The target is a ParB N-terminal domain-containing protein.

Target sequence: MTTNPLGLPLIDDVAGYAPRHEVTDPDKADDLAKDMAARGWQGAPLVVHRDYVQALTGVHRLAAAEEAEIAVPGVDVEELLAACDIDLWERRDSDLADLDLDEVLETLLAELPADVQTAYGIDLR

Starting minibinder sequence: SRFVVIHRFPGGLRVLFELENGVVFTAVIYYDESVMSEEEALRIAEERLRMVEANLKEREERRQ

Folding the sequences together gives this model.
Amino acid sequence: MTTNPLGLPLIDDVAGYAPRHEVTDPDKADDLAKDMAARGWQGAPLVVHRDYVQALTGVHRLAAAEEAEIAVPGVDVEELLAACDIDLWERRDSDLADLDLDEVLETLLAELPADVQTAYGIDLR
Amino acid sequence: SRFVVIHRFPGGLRVLFELENGVVFTAVIYYDESVMSEEEALRIAEERLRMVEANLKEREERRQ
């Protein structure tokens, strides 16, 4: 079951979005794929940057869903930030103007309330 | 116009595209040459660029 505690608009399938890094724990991805094959997608949607076709969370869940051949629900990072009163492009154009887009996103995701970060699987470490 | 820069590294490619809005879009393709050729990886990067360009055009049209 897909959780979505802020009720953000869901993107039906973000499979094919570029992951943030390569899979680092293939056994974890394999275990997730077995669970997904049995139970479908569980937990929070992936946080993505829709316009730039990039997945910001869920490297292992994305790989697992590909193996299990299931759709990957997503939420757009601009909508997530806006729900918490953060305007990505306003911040990028003002106090974060010296940062590249990836650095802006990492900075702004870290400003989200800790419970929101946990709920959407945001782990910036 | 757009500009393309290709950086090769062990385990993949980093392809940089300068978009018309001034943002540098980077497509990173992780692959093993035993599974996929560099030509195939570049095709994937170009497809991602086309998707990004289409998304940004659609966004701009909604604003007008």

All structures and binding outcomes described here are computational predictions, and none has been measured.

If valine 23, in the binder's third strand, is changed to tyrosine, the binder is predicted to bind worse. Val23 rests against target Tyr52, whereas the variant cannot be placed reliably on the target. The larger ring probably lacks room.

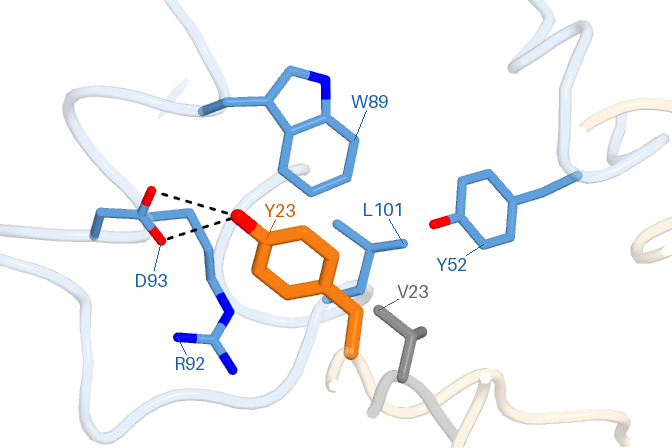
Valine 23 (gray) to tyrosine (orange), with target residues including Tyr52, Trp89 and Leu101 (blue). Dashes in these pictures mark polar contacts in a single prediction; some don't hold up in repeat predictions, and the text doesn't count them.

Valine 52 to isoleucine, in the binder's helix, is likely beneficial for binding. Both side chains touch target Tyr52, and the extra carbon may fill the space more snugly. Elsewhere, binder Phe9 meets target Glu22 and binder Arg14 bonds to the backbone of target Arg20, although binder Asn21 and Asn55 lose hydrogen bonding. This design becomes the parent, the basis for further replacements and comparisons.

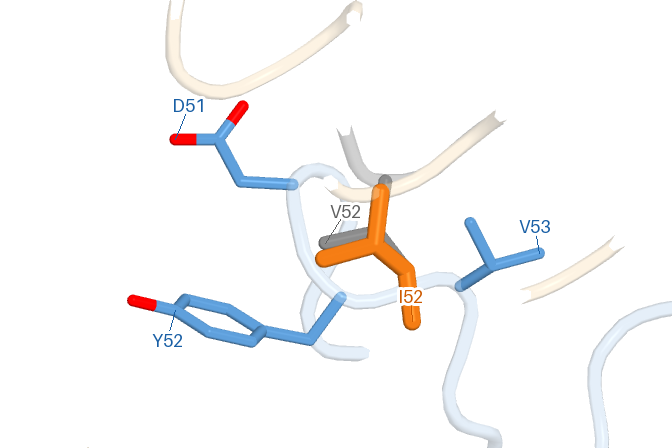
Valine 52 to isoleucine, with target Asp51, Tyr52 and Val53.

With leucine 56 to threonine and arginine 59 to glycine, both in the helix, the predicted hold is neither firmer nor looser than the parent's. Thr56 still touches target Tyr52, but glycine gives up the salt bridges to target Asp51 and Glu78. Binder Arg62 now pairs with Asp51, which may compensate. The parent is kept.

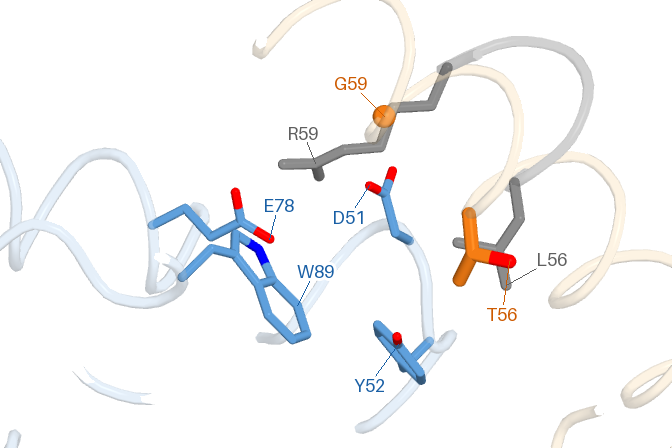
Leucine 56 to threonine and arginine 59 to glycine, with target Asp51, Tyr52 and Glu78.

For isoleucine 52 to phenylalanine, the prediction is that binding is sharply down. Isoleucine lies against target Tyr52, while the variant yields no dependable complex. A site that accepts one more carbon apparently cannot accommodate a rigid ring.

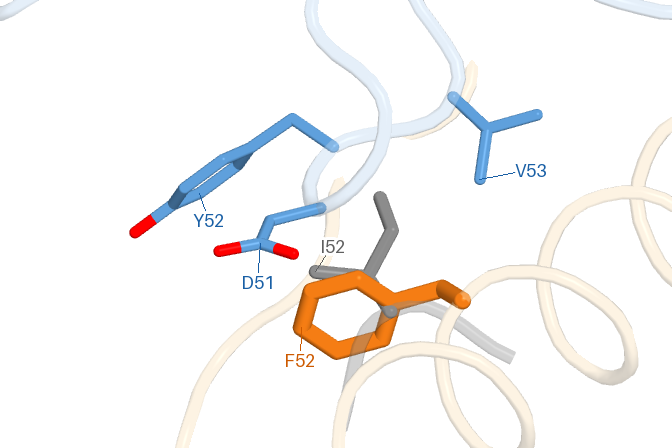
Isoleucine 52 to phenylalanine, with target Asp51, Tyr52 and Val53.

One would expect asparagine 55 to phenylalanine, in the helix, to make binding far weaker. Asn55 lies against target Asp51 and hydrogen-bonds to its backbone. Phenylalanine is bulkier and cannot form that bond, which may be why no credible binding arrangement emerges.

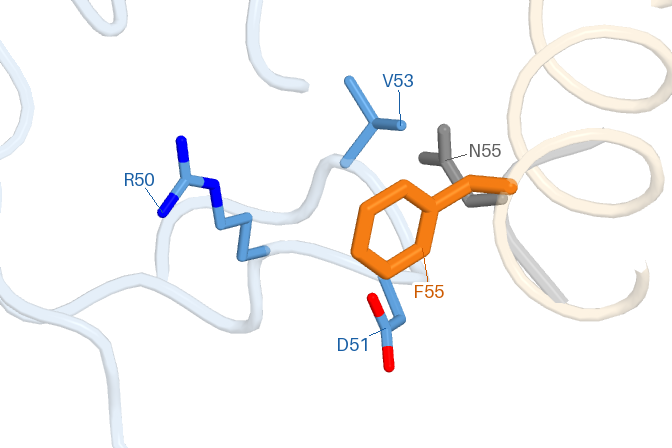
Asparagine 55 to phenylalanine, laid onto the parent's pose, with target Arg50, Asp51 and Val53.

If you change arginine 59 to lysine, predicted binding stays put. Lysine preserves the salt bridges to target Asp51 and Glu78, suggesting that either long, positive side chain suits this acidic patch. The parent retains arginine.

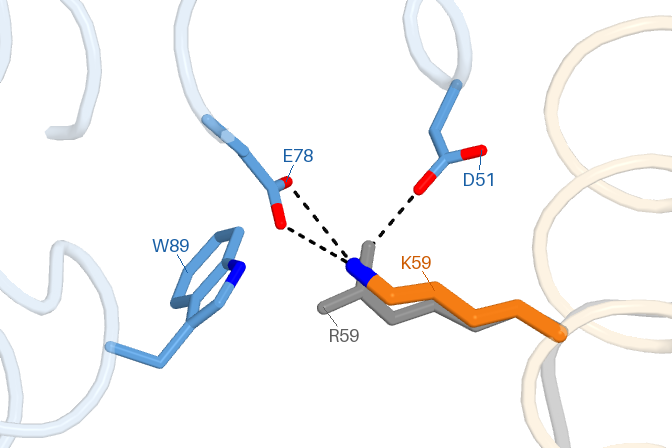
Arginine 59 to lysine, with target Asp51, Glu78 and Trp89.

If leucine 56 to phenylalanine is combined with arginine 59 to leucine, the binder is predicted to bind far worse. The parent uses these positions to touch target Tyr52 and pair with target Asp51 and Glu78; the variant has no reliable placement. Added bulk, lost charge or both could be responsible.

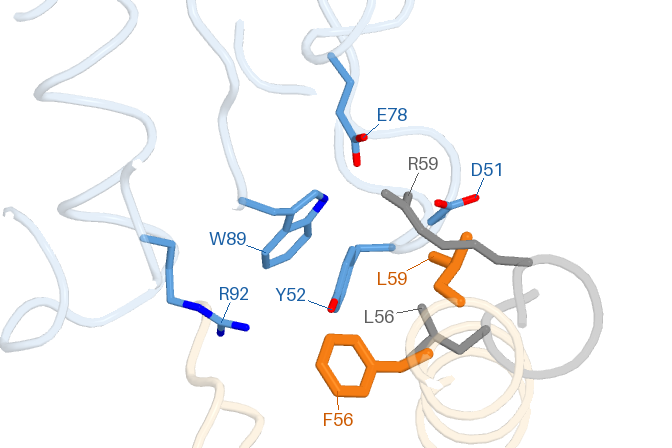
Leucine 56 to phenylalanine and arginine 59 to leucine, with target Asp51, Tyr52 and Glu78.

Arginine 59 to histidine is likely very detrimental to binding. No convincing complex is modelled, and histidine, shorter and mostly uncharged, seems a poor partner for target Asp51 and Glu78. Yet the glycine-containing design tolerates losing these salt bridges, so their loss is an incomplete explanation.

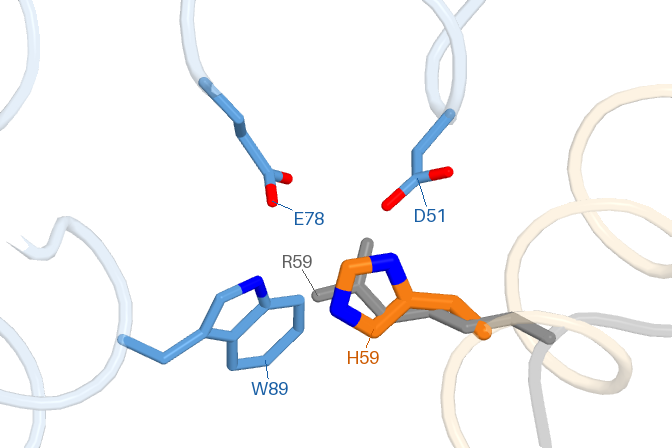
Arginine 59 to histidine, with target Asp51, Glu78 and Trp89.

Judged against the parent, the asparagine 55 to isoleucine variant has a looser predicted hold. Its position on the target is uncertain. Like phenylalanine, isoleucine has no side-chain group to bond with the backbone of target Asp51, which suggests that the amide matters.

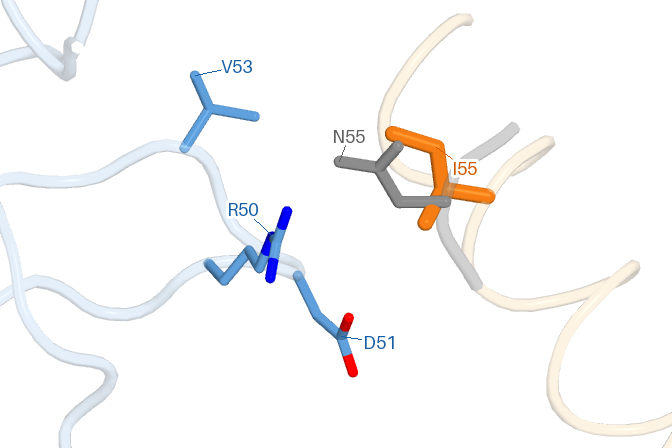
Asparagine 55 to isoleucine, with target Arg50, Asp51 and Val53.

For arginine 48 to asparagine, in the helix, the computed call is that binding is up. Arginine bonds to the backbone of target Gly16 and Val53 and leans on target Ala18, which asparagine only grazes. However, binder Ile52 gains contact with Val53, and binder Asn55 recovers its bond to the backbone of target Arg50. The shorter side chain may let the helix settle better. This design becomes the parent.

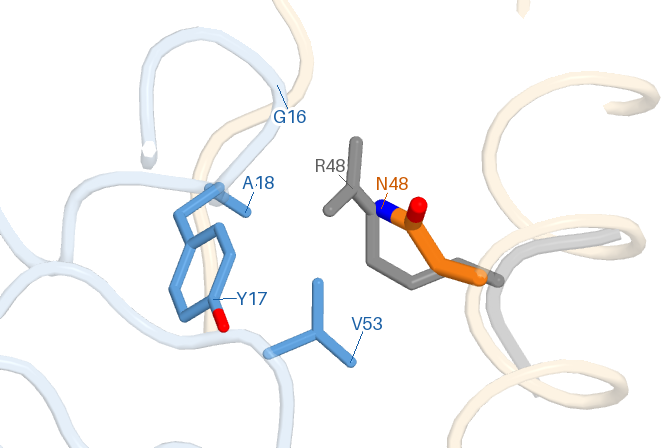
Arginine 48 to asparagine, with target Gly16, Ala18 and Val53.

One would expect the alanine 27 to serine variant, altered in the third strand, to bind much more weakly. Alanine only brushes target Ala18 and Pro19, yet serine leaves no trustworthy complex. An unpartnered hydroxyl may be costly, but such light contacts do not explain the size of the loss.

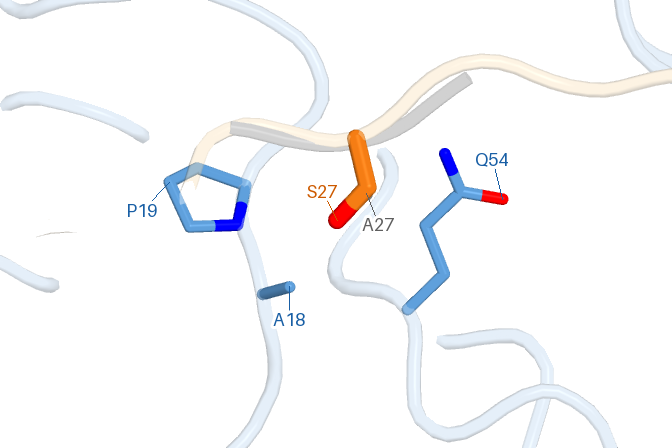
Alanine 27 to serine, with target Ala18, Pro19 and Gln54.

If you change leucine 19 to methionine in the second strand and phenylalanine 25 to valine in the third, predicted binding goes down steeply. Both original residues touch target Tyr52, and Phe25 also reaches target Gln54 and Leu101. The variant cannot be positioned with confidence. Removing the ring may leave a gap, but the two effects cannot be separated.

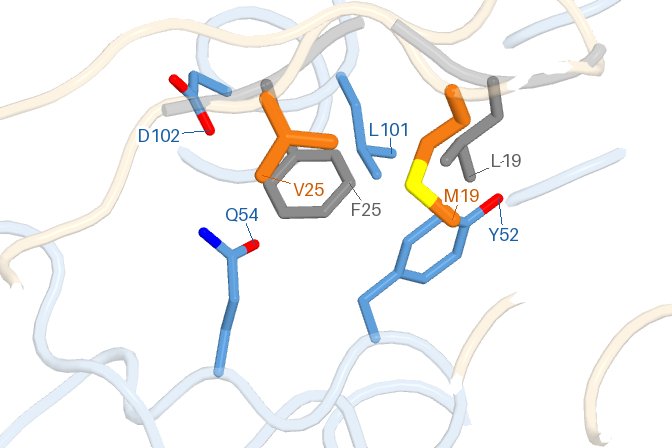
Leucine 19 to methionine and phenylalanine 25 to valine, with target Tyr52, Gln54 and Leu101.

If tyrosine 30, in the third strand, is changed to glutamine, the binder is predicted to bind better. Glutamine keeps the hydrogen bond to the backbone of target Val23 but sheds the ring's contacts with target Pro19 and Glu22. Binder Val28 now meets Glu22, and binder Asn48 reaches target Gly16 and Val53. A slimmer polar residue may allow closer seating. This design becomes the parent.

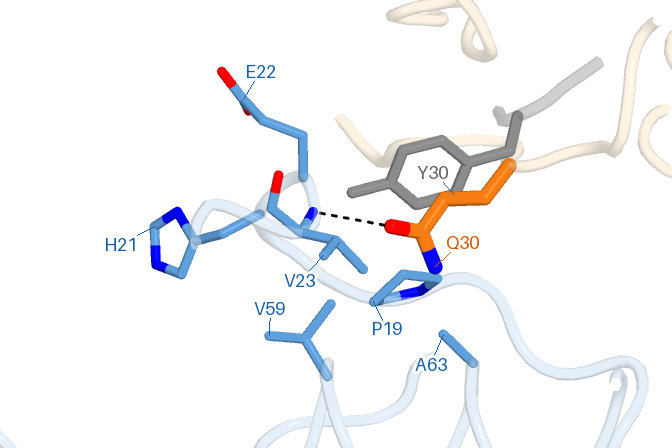
Tyrosine 30 to glutamine, with target Pro19, Glu22 and Val23.

Phenylalanine 9 to methionine, in the first strand, together with leucine 19 to valine, is likely beneficial for binding. Met9 keeps the contact with target Glu22 and Val19 that with target Tyr52, while binder Ala27 settles against target Ala18. Reduced bulk may improve the fit, though neither replacement can be credited alone. Both are carried forward.

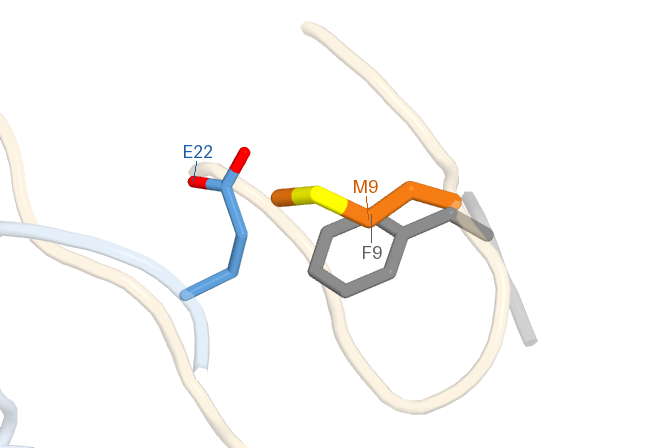
Phenylalanine 9 to methionine, with target Glu22.

Alanine 27 to serine, repeated on this parent, gives a looser predicted hold. Serine only skims target Ala18, Pro19 and Gln54, and binder Asn48 loses its bond to target Gly16. New contacts elsewhere, with target Leu101 and Trp89, apparently do not compensate. Both serine designs suggest a preference for a nonpolar methyl here.

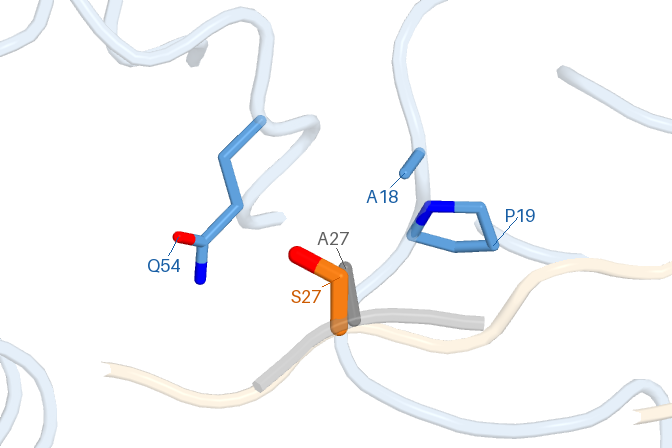
Alanine 27 to serine, with target Ala18, Pro19 and Gln54.

For valine 19 to tyrosine, the prediction is that binding is far down. Tyrosine still touches target Tyr52, but binder Arg14 and Asn48 lose their bonds to the target backbone, and binder Leu56 parts from target Asp51. The large ring plausibly pushes the binder out of alignment.

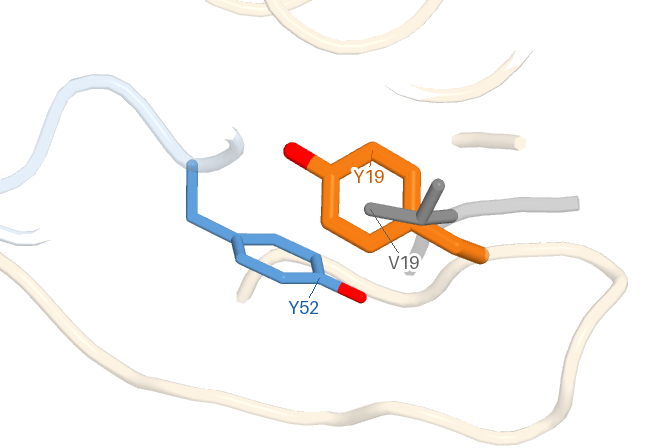
Valine 19 to tyrosine, with target Tyr52.

One would expect the glutamine 30 to phenylalanine variant to bind far more weakly. In this parent Gln30 rests on target Pro19; the variant has no well-defined placement. Tyrosine and glutamine can both bond to the target backbone, so the missing polar tip may matter, although that bond is not seen in every model.

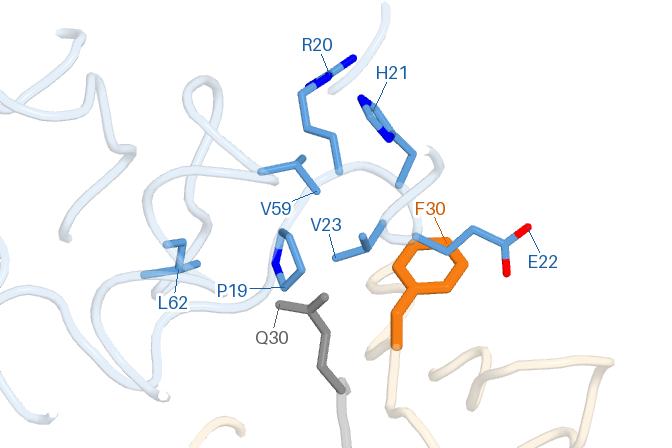
Glutamine 30 to phenylalanine, with target Pro19, Glu22 and Val23.

The best design combines phenylalanine 9 to methionine, leucine 19 to valine, tyrosine 30 to glutamine, arginine 48 to asparagine and valine 52 to isoleucine. It is predicted to bind far better than the starting binder, through a confidently modelled interface.

Final sequence: SRFVVIHRMPGGLRVLFEVENGVVFTAVIQYDESVMSEEEALRIAEENLRMIEANLKEREERRQ

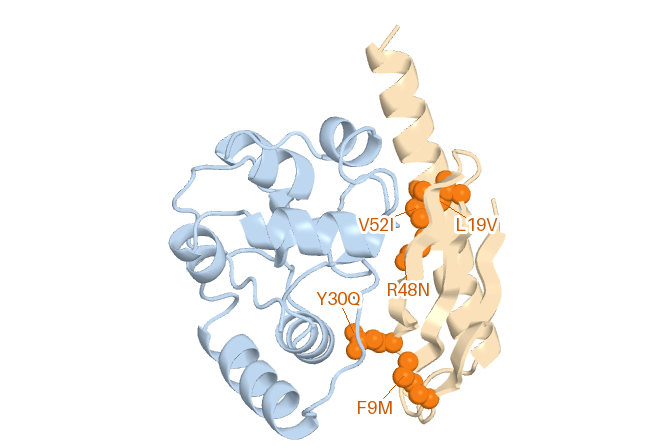
The final complex, with the target pale blue, the binder pale orange and the side chains that differ from the start as orange spheres.

The predictions favor a closely fitted hydrophobic cluster around target Tyr52, built from binder Val19, Val23, Phe25, Ile52 and Leu56. Beside it, they favor asparagine at binder position 55, bonding to the backbone of target Arg50 and Asp51, and arginine or lysine at binder position 59, facing target Asp51 and Glu78. Along the third strand, binder Thr26 and Val28 form backbone hydrogen bonds with the target, and the preferred neighbors are a small, nonpolar Ala27 and a polar Gln30. The shorter asparagine is preferred to arginine at binder position 48, while binder Met9 and Arg14 engage target Glu22.

The predictions disfavor aromatic rings at binder positions 19, 23 and 52, hydrophobic replacements at 55, serine at 27, phenylalanine at 30 and histidine at 59. Shrinking Phe25 and enlarging Leu56 also look risky, though each is tested only alongside another replacement.